The starting design was a nanobody modelled against bacterial ribosome-binding factor A, with its CDR loops and part of its framework lying across a helix, a strand and the neighbouring loops of the target.

Target sequence: MQGKRTERVASLLQMELGTLILELIKDPRLGFVTVMHVKITPDLKSAVVFISVMGDKKKKEETLKVLERAAGFLQHEVGLAIKMRYTPKLQFELDDSLDKDFEIGQVMRKIEEKDKPA

Starting nanobody: EVKLVESGGGLVQPGGSLRLSCAASGFTSPPLKMGWYRQTPGKQRDLVADIKLGGTTGYGDSVKGRFTISRDNTKNTVYLQMNSLKPEDTAVYYCAAAARGSGGIPYWGQGTQVTVSS

Predicted structure:
Amino acid sequence: MQGKRTERVASLLQMELGTLILELIKDPRLGFVTVMHVKITPDLKSAVVFISVMGDKKKKEETLKVLERAAGFLQHEVGLAIKMRYTPKLQFELDDSLDKDFEIGQVMRKIEEKDKPA
Amino acid sequence: EVKLVESGGGLVQPGGSLRLSCAASGFTSPPLKMGWYRQTPGKQRDLVADIKLGGTTGYGDSVKGRFTISRDNTKNTVYLQMNSLKPEDTAVYYCAAAARGSGGIPYWGQGTQVTVSS
């Protein structure tokens, strides 16, 4: 699966989708969404976009539904932004591992971020 | 480096008005999205309002019609006009901003207290 090409595309998708979600999705129920990482198939036809959402469980679920409803629109827009010949179909999933780590060690992780580049 | 500085909070009677300001500095380009969140003790931060670089706004359900967000892109400053304030609007109000290329990760201000009480 993972060659340098798929890793590069996944990185571009992460950056551009984060921007496009913030810039283009108008639903007021959508708060600040962070694209944590993207997993893409080797043929570049499908991608799973892992997102972090600020809020409680209900806000996270509402945001996921908004993004799934917008998946085709976001697929089209990201294809234009990164000029891909074939743009992967997008699926969105919540990534709550950062929230769990944050709850347990947020003080230490903030100190480490100040002392070391992320 | 990047800083967000909120101002304009305070004590106000029910039915009153306040105007919050948030000055953003250290961004190399104007933030794609700026907004306001609020937090009461023991709860997660909730979206109050946001505004995109192009001017599109969004509001949380509980403040729609009473609050107005605007931004001055020349000063990288976002404003929140809060009218018809209610005791349930009492919270710490945080400014947030996200730049292009960040995957959607927001920067946060220190917060400003708004208290609505007779």

With each chain numbered sequentially, target Phe32 lay among binder Lys33, Tyr37, Ala96, Ala98 and Pro106, and target Met54 against framework residues Tyr37, Arg45 and Trp108. In CDR3, Arg100 formed a salt bridge with Glu23 of the target helix, while the backbone hydrogen-bonded to target Thr19, Thr34 and Val35. All structures and outcomes described here were computed, and none was measured experimentally.

The first mutant combined Leu32→His in CDR1 with Gly104→Leu in CDR3. The leucine had rested on target Thr19, and the glycine backbone had hydrogen-bonded to target Thr34. The pair gave a predicted loss, leaving the starting design as the running best. No reliable pose emerged. A large side chain at 104 may have crowded the target strand, but the two effects could not be separated.

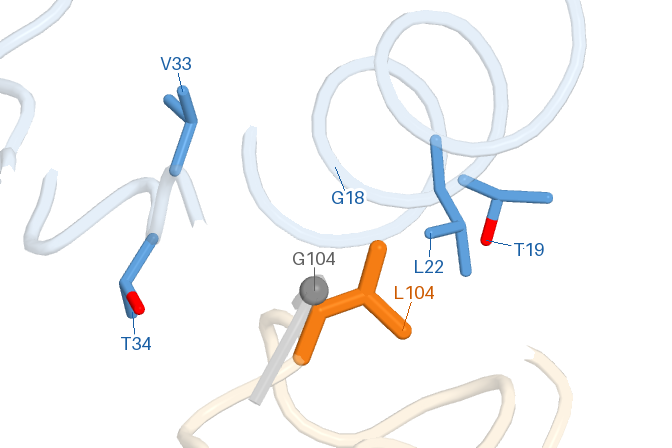
Gly104→Leu is shown with the old residue in gray, the new one in orange, and target Gly18, Thr19, Leu22, Val33 and Thr34 in blue. Each close-up shows one of several predicted models, with close polar atoms joined by dashes; the text counts only contacts that most of the models share.

Gly58→Ala added a methyl group in CDR2, where the glycine had only grazed target Pro28. It was predicted to be harmless but offered no advantage and was not kept. The alanine settled against Pro28, a contact apparently too small to matter.

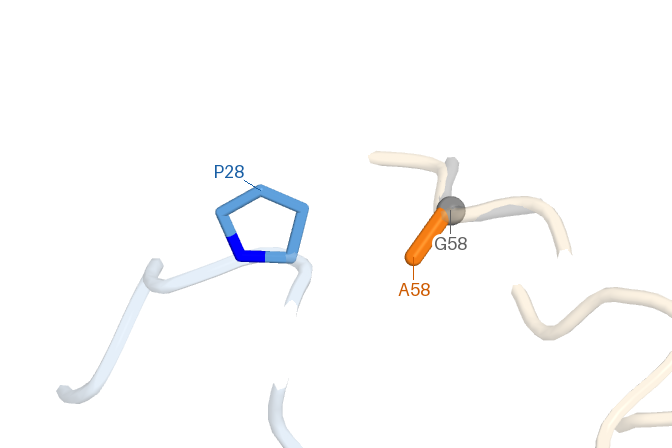
Gly58→Ala is shown beside target Pro28, with the old binder laid onto the new pose.

Ala98→Val enlarged a CDR3 side chain that lay against target Phe32. The modelled interface deteriorated sharply, and the alanine stayed. The mutant could not be placed with confidence, possibly because a branched side chain did not fit beside the aromatic ring.

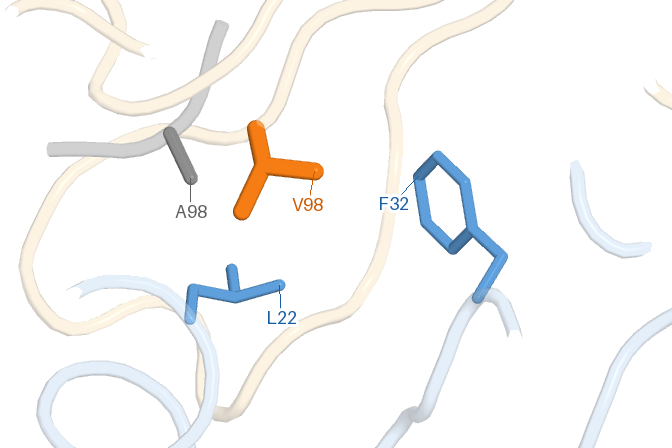
Ala98→Val is shown with target Leu22 and Phe32.

Ala97→Pro altered the adjacent CDR3 residue, which had only marginal contact with target Phe32. A large predicted loss followed, and no dependable pose was obtained. Proline restricts the backbone and removes its amide hydrogen, so it may have distorted the base of the loop.

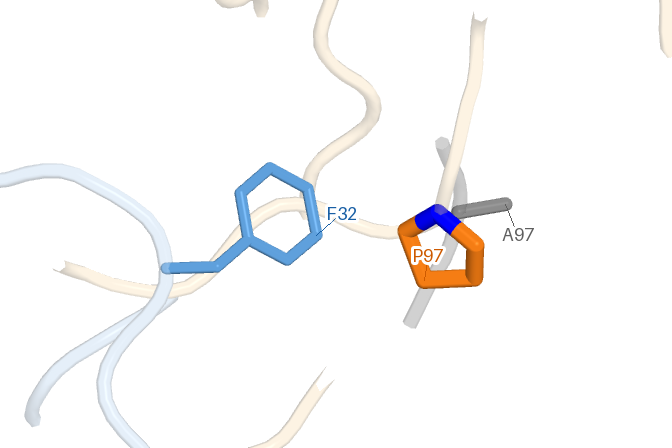
Ala97→Pro is shown near target Phe32, with the mutant laid onto the earlier design's pose.

Ile105→Lys put a long, charged side chain where the CDR3 isoleucine had leaned on target Thr34. The modelled interface improved greatly, and this mutant became the running best. Lys105 kept the Thr34 contact and also reached target Leu98. Elsewhere, binder Ala98 met target Leu22 and binder Trp108 met target Phe102, while binder Leu32 left target Thr19. These scattered changes suggested that a more flexible side chain let the nanobody seat itself differently.

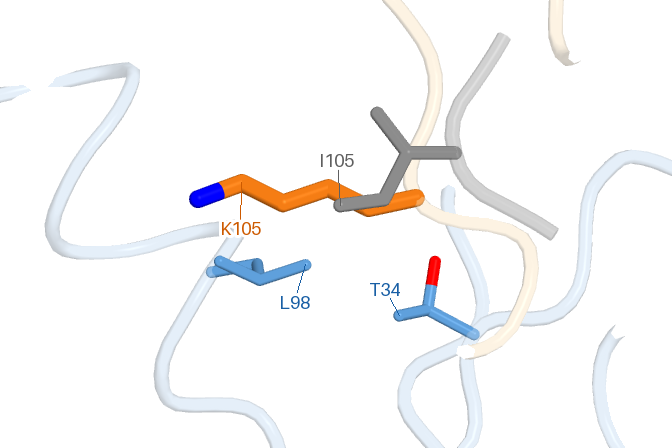
Ile105→Lys is shown with target Thr34 and Leu98.

With Lys105 in place, Lys52→Thr shortened a CDR2 residue that had hydrogen-bonded to the backbone of target Leu22 and Ile25. The prediction was essentially unchanged, and Lys52 was retained. Threonine only brushed Leu22; binder Leu32 regained target Thr19, and binder Trp108 lost target Phe102. The lysine's hydrogen bonds therefore seemed dispensable.

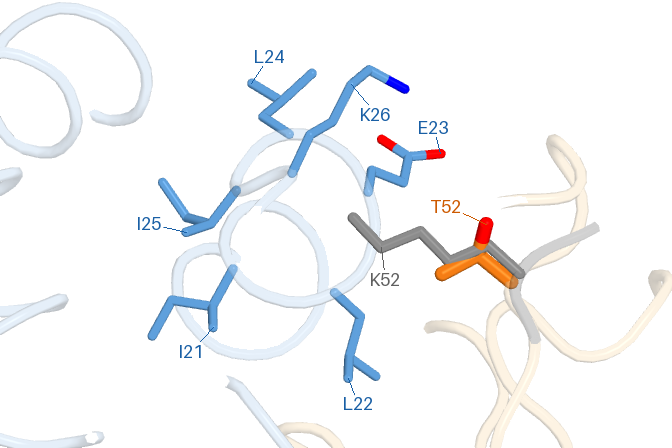
Lys52→Thr is shown with the target segment from Ile21 to Lys26.

Leu32→Tyr in CDR1 was paired with Thr56→Gln in CDR2. In the running best, the leucine contacted target Leu22 and Glu23, and the threonine scarcely reached target Lys26. This combination was predicted to be very harmful and yielded no trustworthy pose. Tyrosine may have been too bulky beside the helix, although neither ring-bearing residue at binder position 32 had been tested alone.

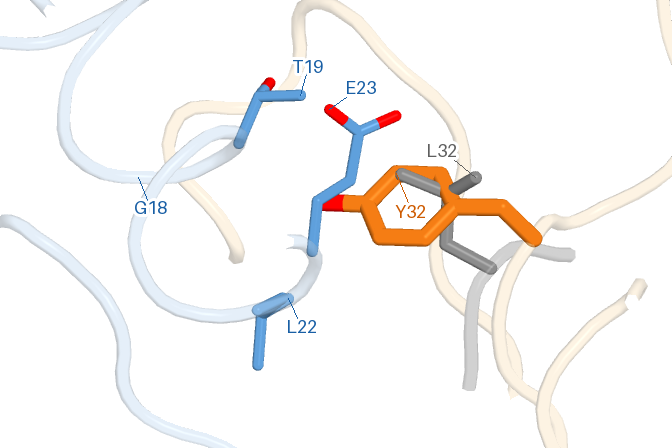
Leu32→Tyr is shown with target Gly18, Thr19, Leu22 and Glu23.

Another mutant carried Gly101→Met and Lys105→Gln, both in CDR3. The glycine had lightly touched target Met15 and Thr19, and the lysine had lain against target Thr34 and Leu98. The modelled interface deteriorated, so neither was kept. Met101 found no stable partner, while Gln105 stayed on Thr34 and hydrogen-bonded to the backbone of target Val35. Binder Gly103 lost its own backbone bond to Val35, and binder Arg45 and Tyr94 separated from target Phe102. A shift of CDR3 was a plausible cause, attributable to either replacement.

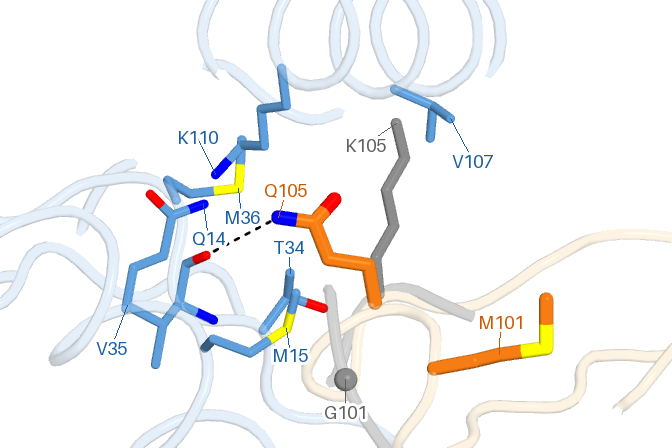
Lys105→Gln and Gly101→Met are shown with target residues including Gln14, Met15, Thr34 and Val35.

Ala97→Val introduced branching at the CDR3 position that just skimmed target Phe32. The result was a predicted loss. Valine made no more of the Phe32 contact, and neighbouring binder Ala98 lost touch with target Leu22. Together with the proline result, this suggested that position 97 acted through the shape of the loop.

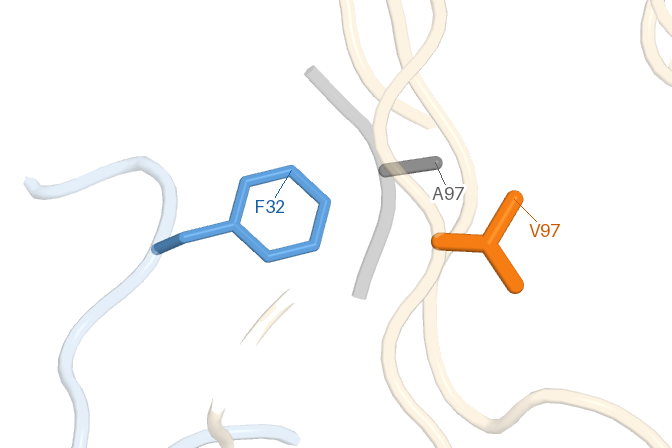
Ala97→Val is shown with target Phe32.

Lys105→Leu removed the charge from the binder residue contacting target Thr34 and Leu98. It was predicted to be harmless, with no gain, and lysine remained. Leucine touched only Thr34, and binder Trp108 parted from target Phe102. Neither the charge nor those lost contacts thus appeared necessary for the earlier gain. More likely, isoleucine had fitted poorly because it branches at the β-carbon, next to the backbone, which lysine and leucine do not.

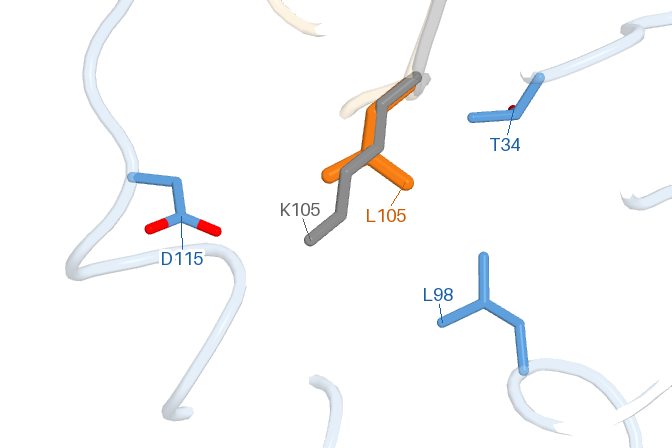
Lys105→Leu is shown with target Thr34, Leu98 and Asp115.

Gly54→Asp in CDR2 and Gly103→Ala in CDR3 were made together. Gly54 had no consistent target contact, whereas Gly103 shared a backbone hydrogen bond with target Val35. The pair produced a predicted gain, and both entered the running best. Asp54 formed a salt bridge with target Lys26. Ala103 preserved the Val35 bond and added contact with target Gln14 and Met15, although binder Tyr94 lost target Phe102. The charge pairing, the added methyl against the helix, or both could have been responsible.

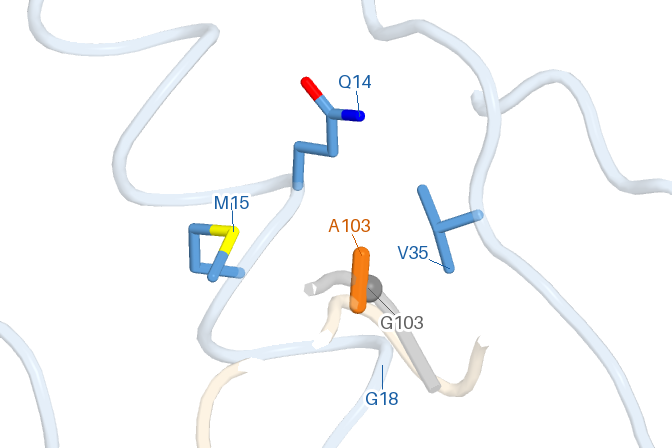
Gly103→Ala is shown with target Gln14, Met15, Gly18 and Val35.

On that background, Pro106→Ser replaced a CDR3 ring that had rested against target Phe32. It was predicted to be harmful. Serine made only glancing contact with target Phe32 and Thr34, and binder Lys33 and Ala98 both lost target Leu22. Proline probably supplied a nonpolar surface for the aromatic ring as well as stiffness for the loop.

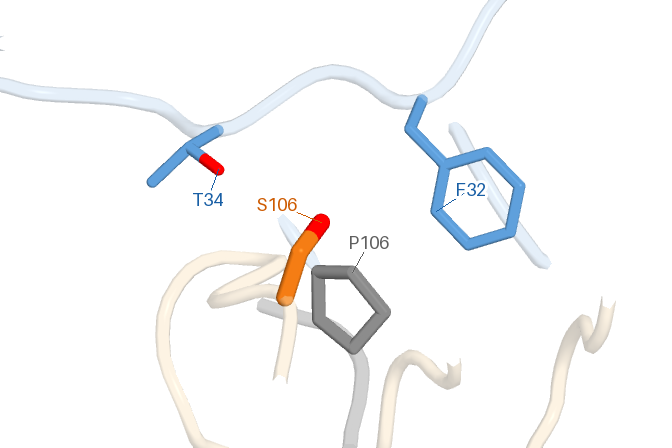
Pro106→Ser is shown with target Phe32 and Thr34.

Pro106→Gly removed the same side chain from target Phe32 altogether. Here the predicted loss was large, and proline was again retained. Like serine, glycine hardly reached target Phe32 and Thr34. The contacts did not explain its poorer showing, which may have reflected greater backbone freedom.

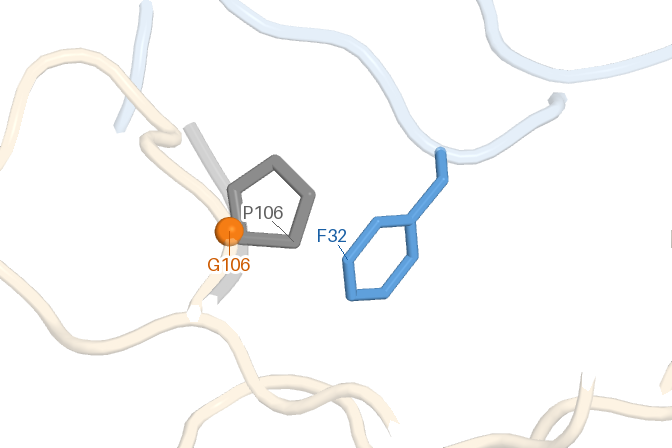
Pro106→Gly is shown with target Phe32, with the old binder laid onto the new pose.

Ala98→Val was then made in the current running best, where the binder alanine touched both target Leu22 and Phe32. Once more the modelled interface deteriorated severely. This time a pose was available: valine kept both partners, but binder Leu32 lost contact with Leu22. The extra bulk probably wedged apart surfaces that alanine allowed to close.

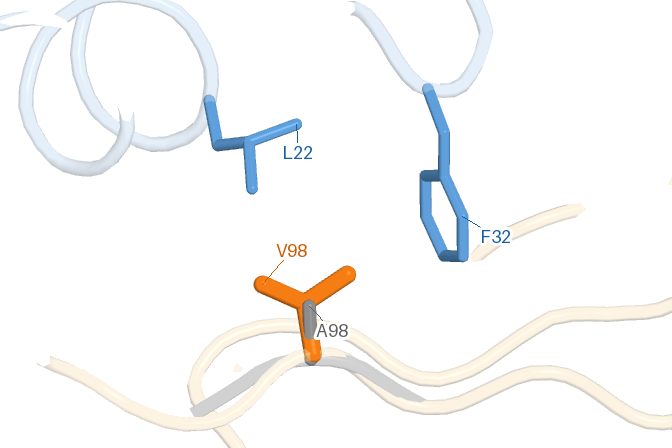
Ala98→Val is shown with target Leu22 and Phe32, with the old binder superimposed on the new pose.

Asp50→Val exchanged an acidic CDR2 residue for a nonpolar one at the fringe of target Leu30, Gly31 and Phe32. The replacement was predicted to be helpful and was carried forward. Valine touched those residues just as lightly, but framework Leu47 now lay against target Gly31, and binder Lys33 lost its hydrogen bond to the backbone of target Leu30. The benefit may have come from no longer shielding a carboxylate from water beside a nonpolar stretch of loop.

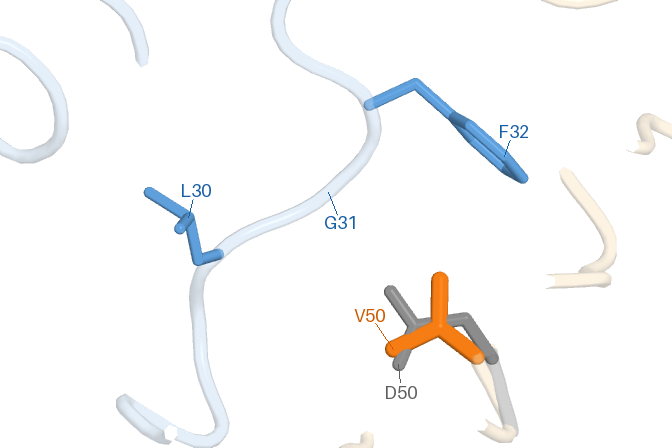
Asp50→Val is shown with target Leu30, Gly31 and Phe32, with the old binder laid onto the new pose.

With Val50 in place, Gly58→Trp in CDR2 was combined with Arg100→Asn in CDR3. The glycine had grazed target Pro28, while the arginine had rested on target Thr19 and formed a salt bridge with target Glu23. The modelled interface deteriorated, and neither replacement was kept. Trp58 lay against target Pro28 and Arg29. Asn100 stayed on Thr19 and hydrogen-bonded to it, but the salt bridge was gone. Losing that charge pair may have outweighed the new contacts, although the bulky tryptophan could also have been responsible.

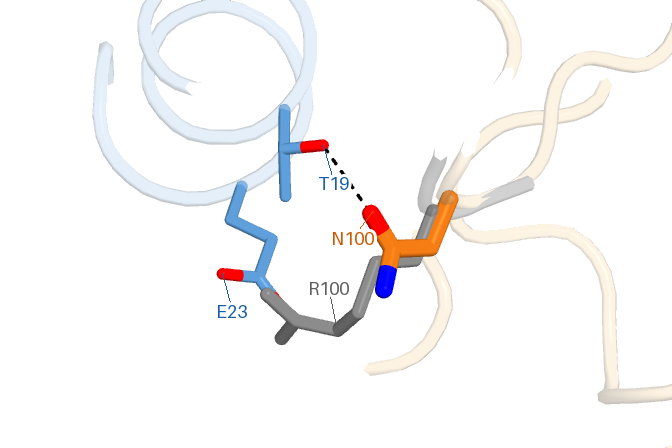
Arg100→Asn is shown with target Thr19 and Glu23.

Lys33→Ile changed a CDR1 residue that had lain along target Leu22 and Phe32 and hydrogen-bonded to the backbone of target Gly31. It brought a predicted loss and was set aside. Isoleucine touched all three residues but made no such bond. Binder Val50 took over from Leu47 at Gly31, binder Lys52 moved from target Glu23 to the backbone of Leu22, and binder Leu32 gained target Thr19. Lysine seemed to suit this site by combining a nonpolar stem with a hydrogen-bonding tip.

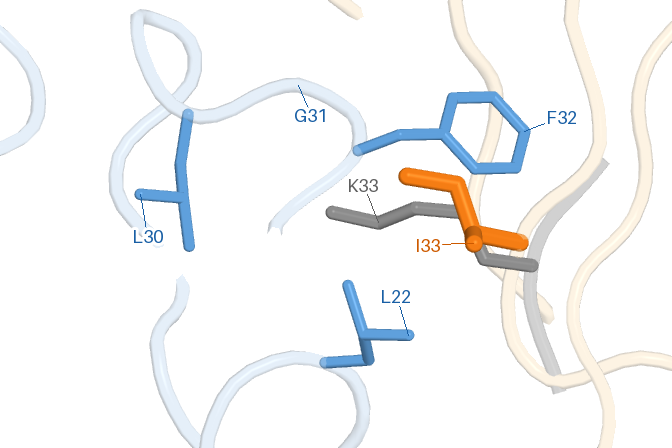
Lys33→Ile is shown with target Leu22, Leu30, Gly31 and Phe32.

The best design overall carried Asp50→Val, Gly54→Asp, Gly103→Ala and Ile105→Lys. It showed a large predicted gain over the start, and its interface was modelled with confidence. In that model, binder Lys105 contacted only target Thr34, and the salt bridge between binder Asp54 and target Lys26 was not among the contacts, leaving its contribution uncertain.

Final nanobody: EVKLVESGGGLVQPGGSLRLSCAASGFTSPPLKMGWYRQTPGKQRDLVAVIKLDGTTGYGDSVKGRFTISRDNTKNTVYLQMNSLKPEDTAVYYCAAAARGSAGKPYWGQGTQVTVSS

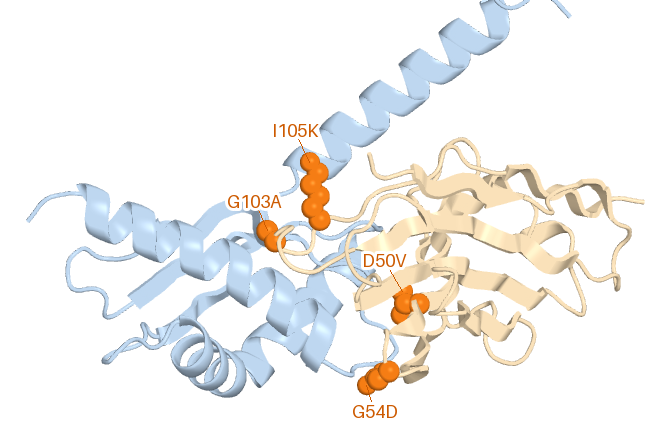
The whole final complex is shown with the target in pale blue, the binder in pale orange, and the side chains that differ from the start as orange spheres.

Overall, the predictions favoured a binder that fitted closely around target Phe32 and Leu22. This called for a small alanine at binder position 98, a rigid proline at 106 and, at 33, a lysine able to reach the target backbone. Framework Tyr37, Arg45 and Trp108 covered target Met54 but were never varied. Against target Thr34, binder position 105 was better served by lysine or leucine than by isoleucine. Near target Gly31, nonpolar valine was preferred to aspartate at binder position 50. Paired replacements gave more tentative support to binder Arg100 opposite target Glu23, to binder Ala103 against the helix with its backbone bonded to target Val35, and to an acidic residue at binder position 54. The predictions argued against valine at binder positions 97 and 98, proline at 97, serine or glycine at 106, and isoleucine at 33. Less certainly, they also disfavoured rings at binder position 32 and large side chains in place of the CDR3 glycines at 101 and 104.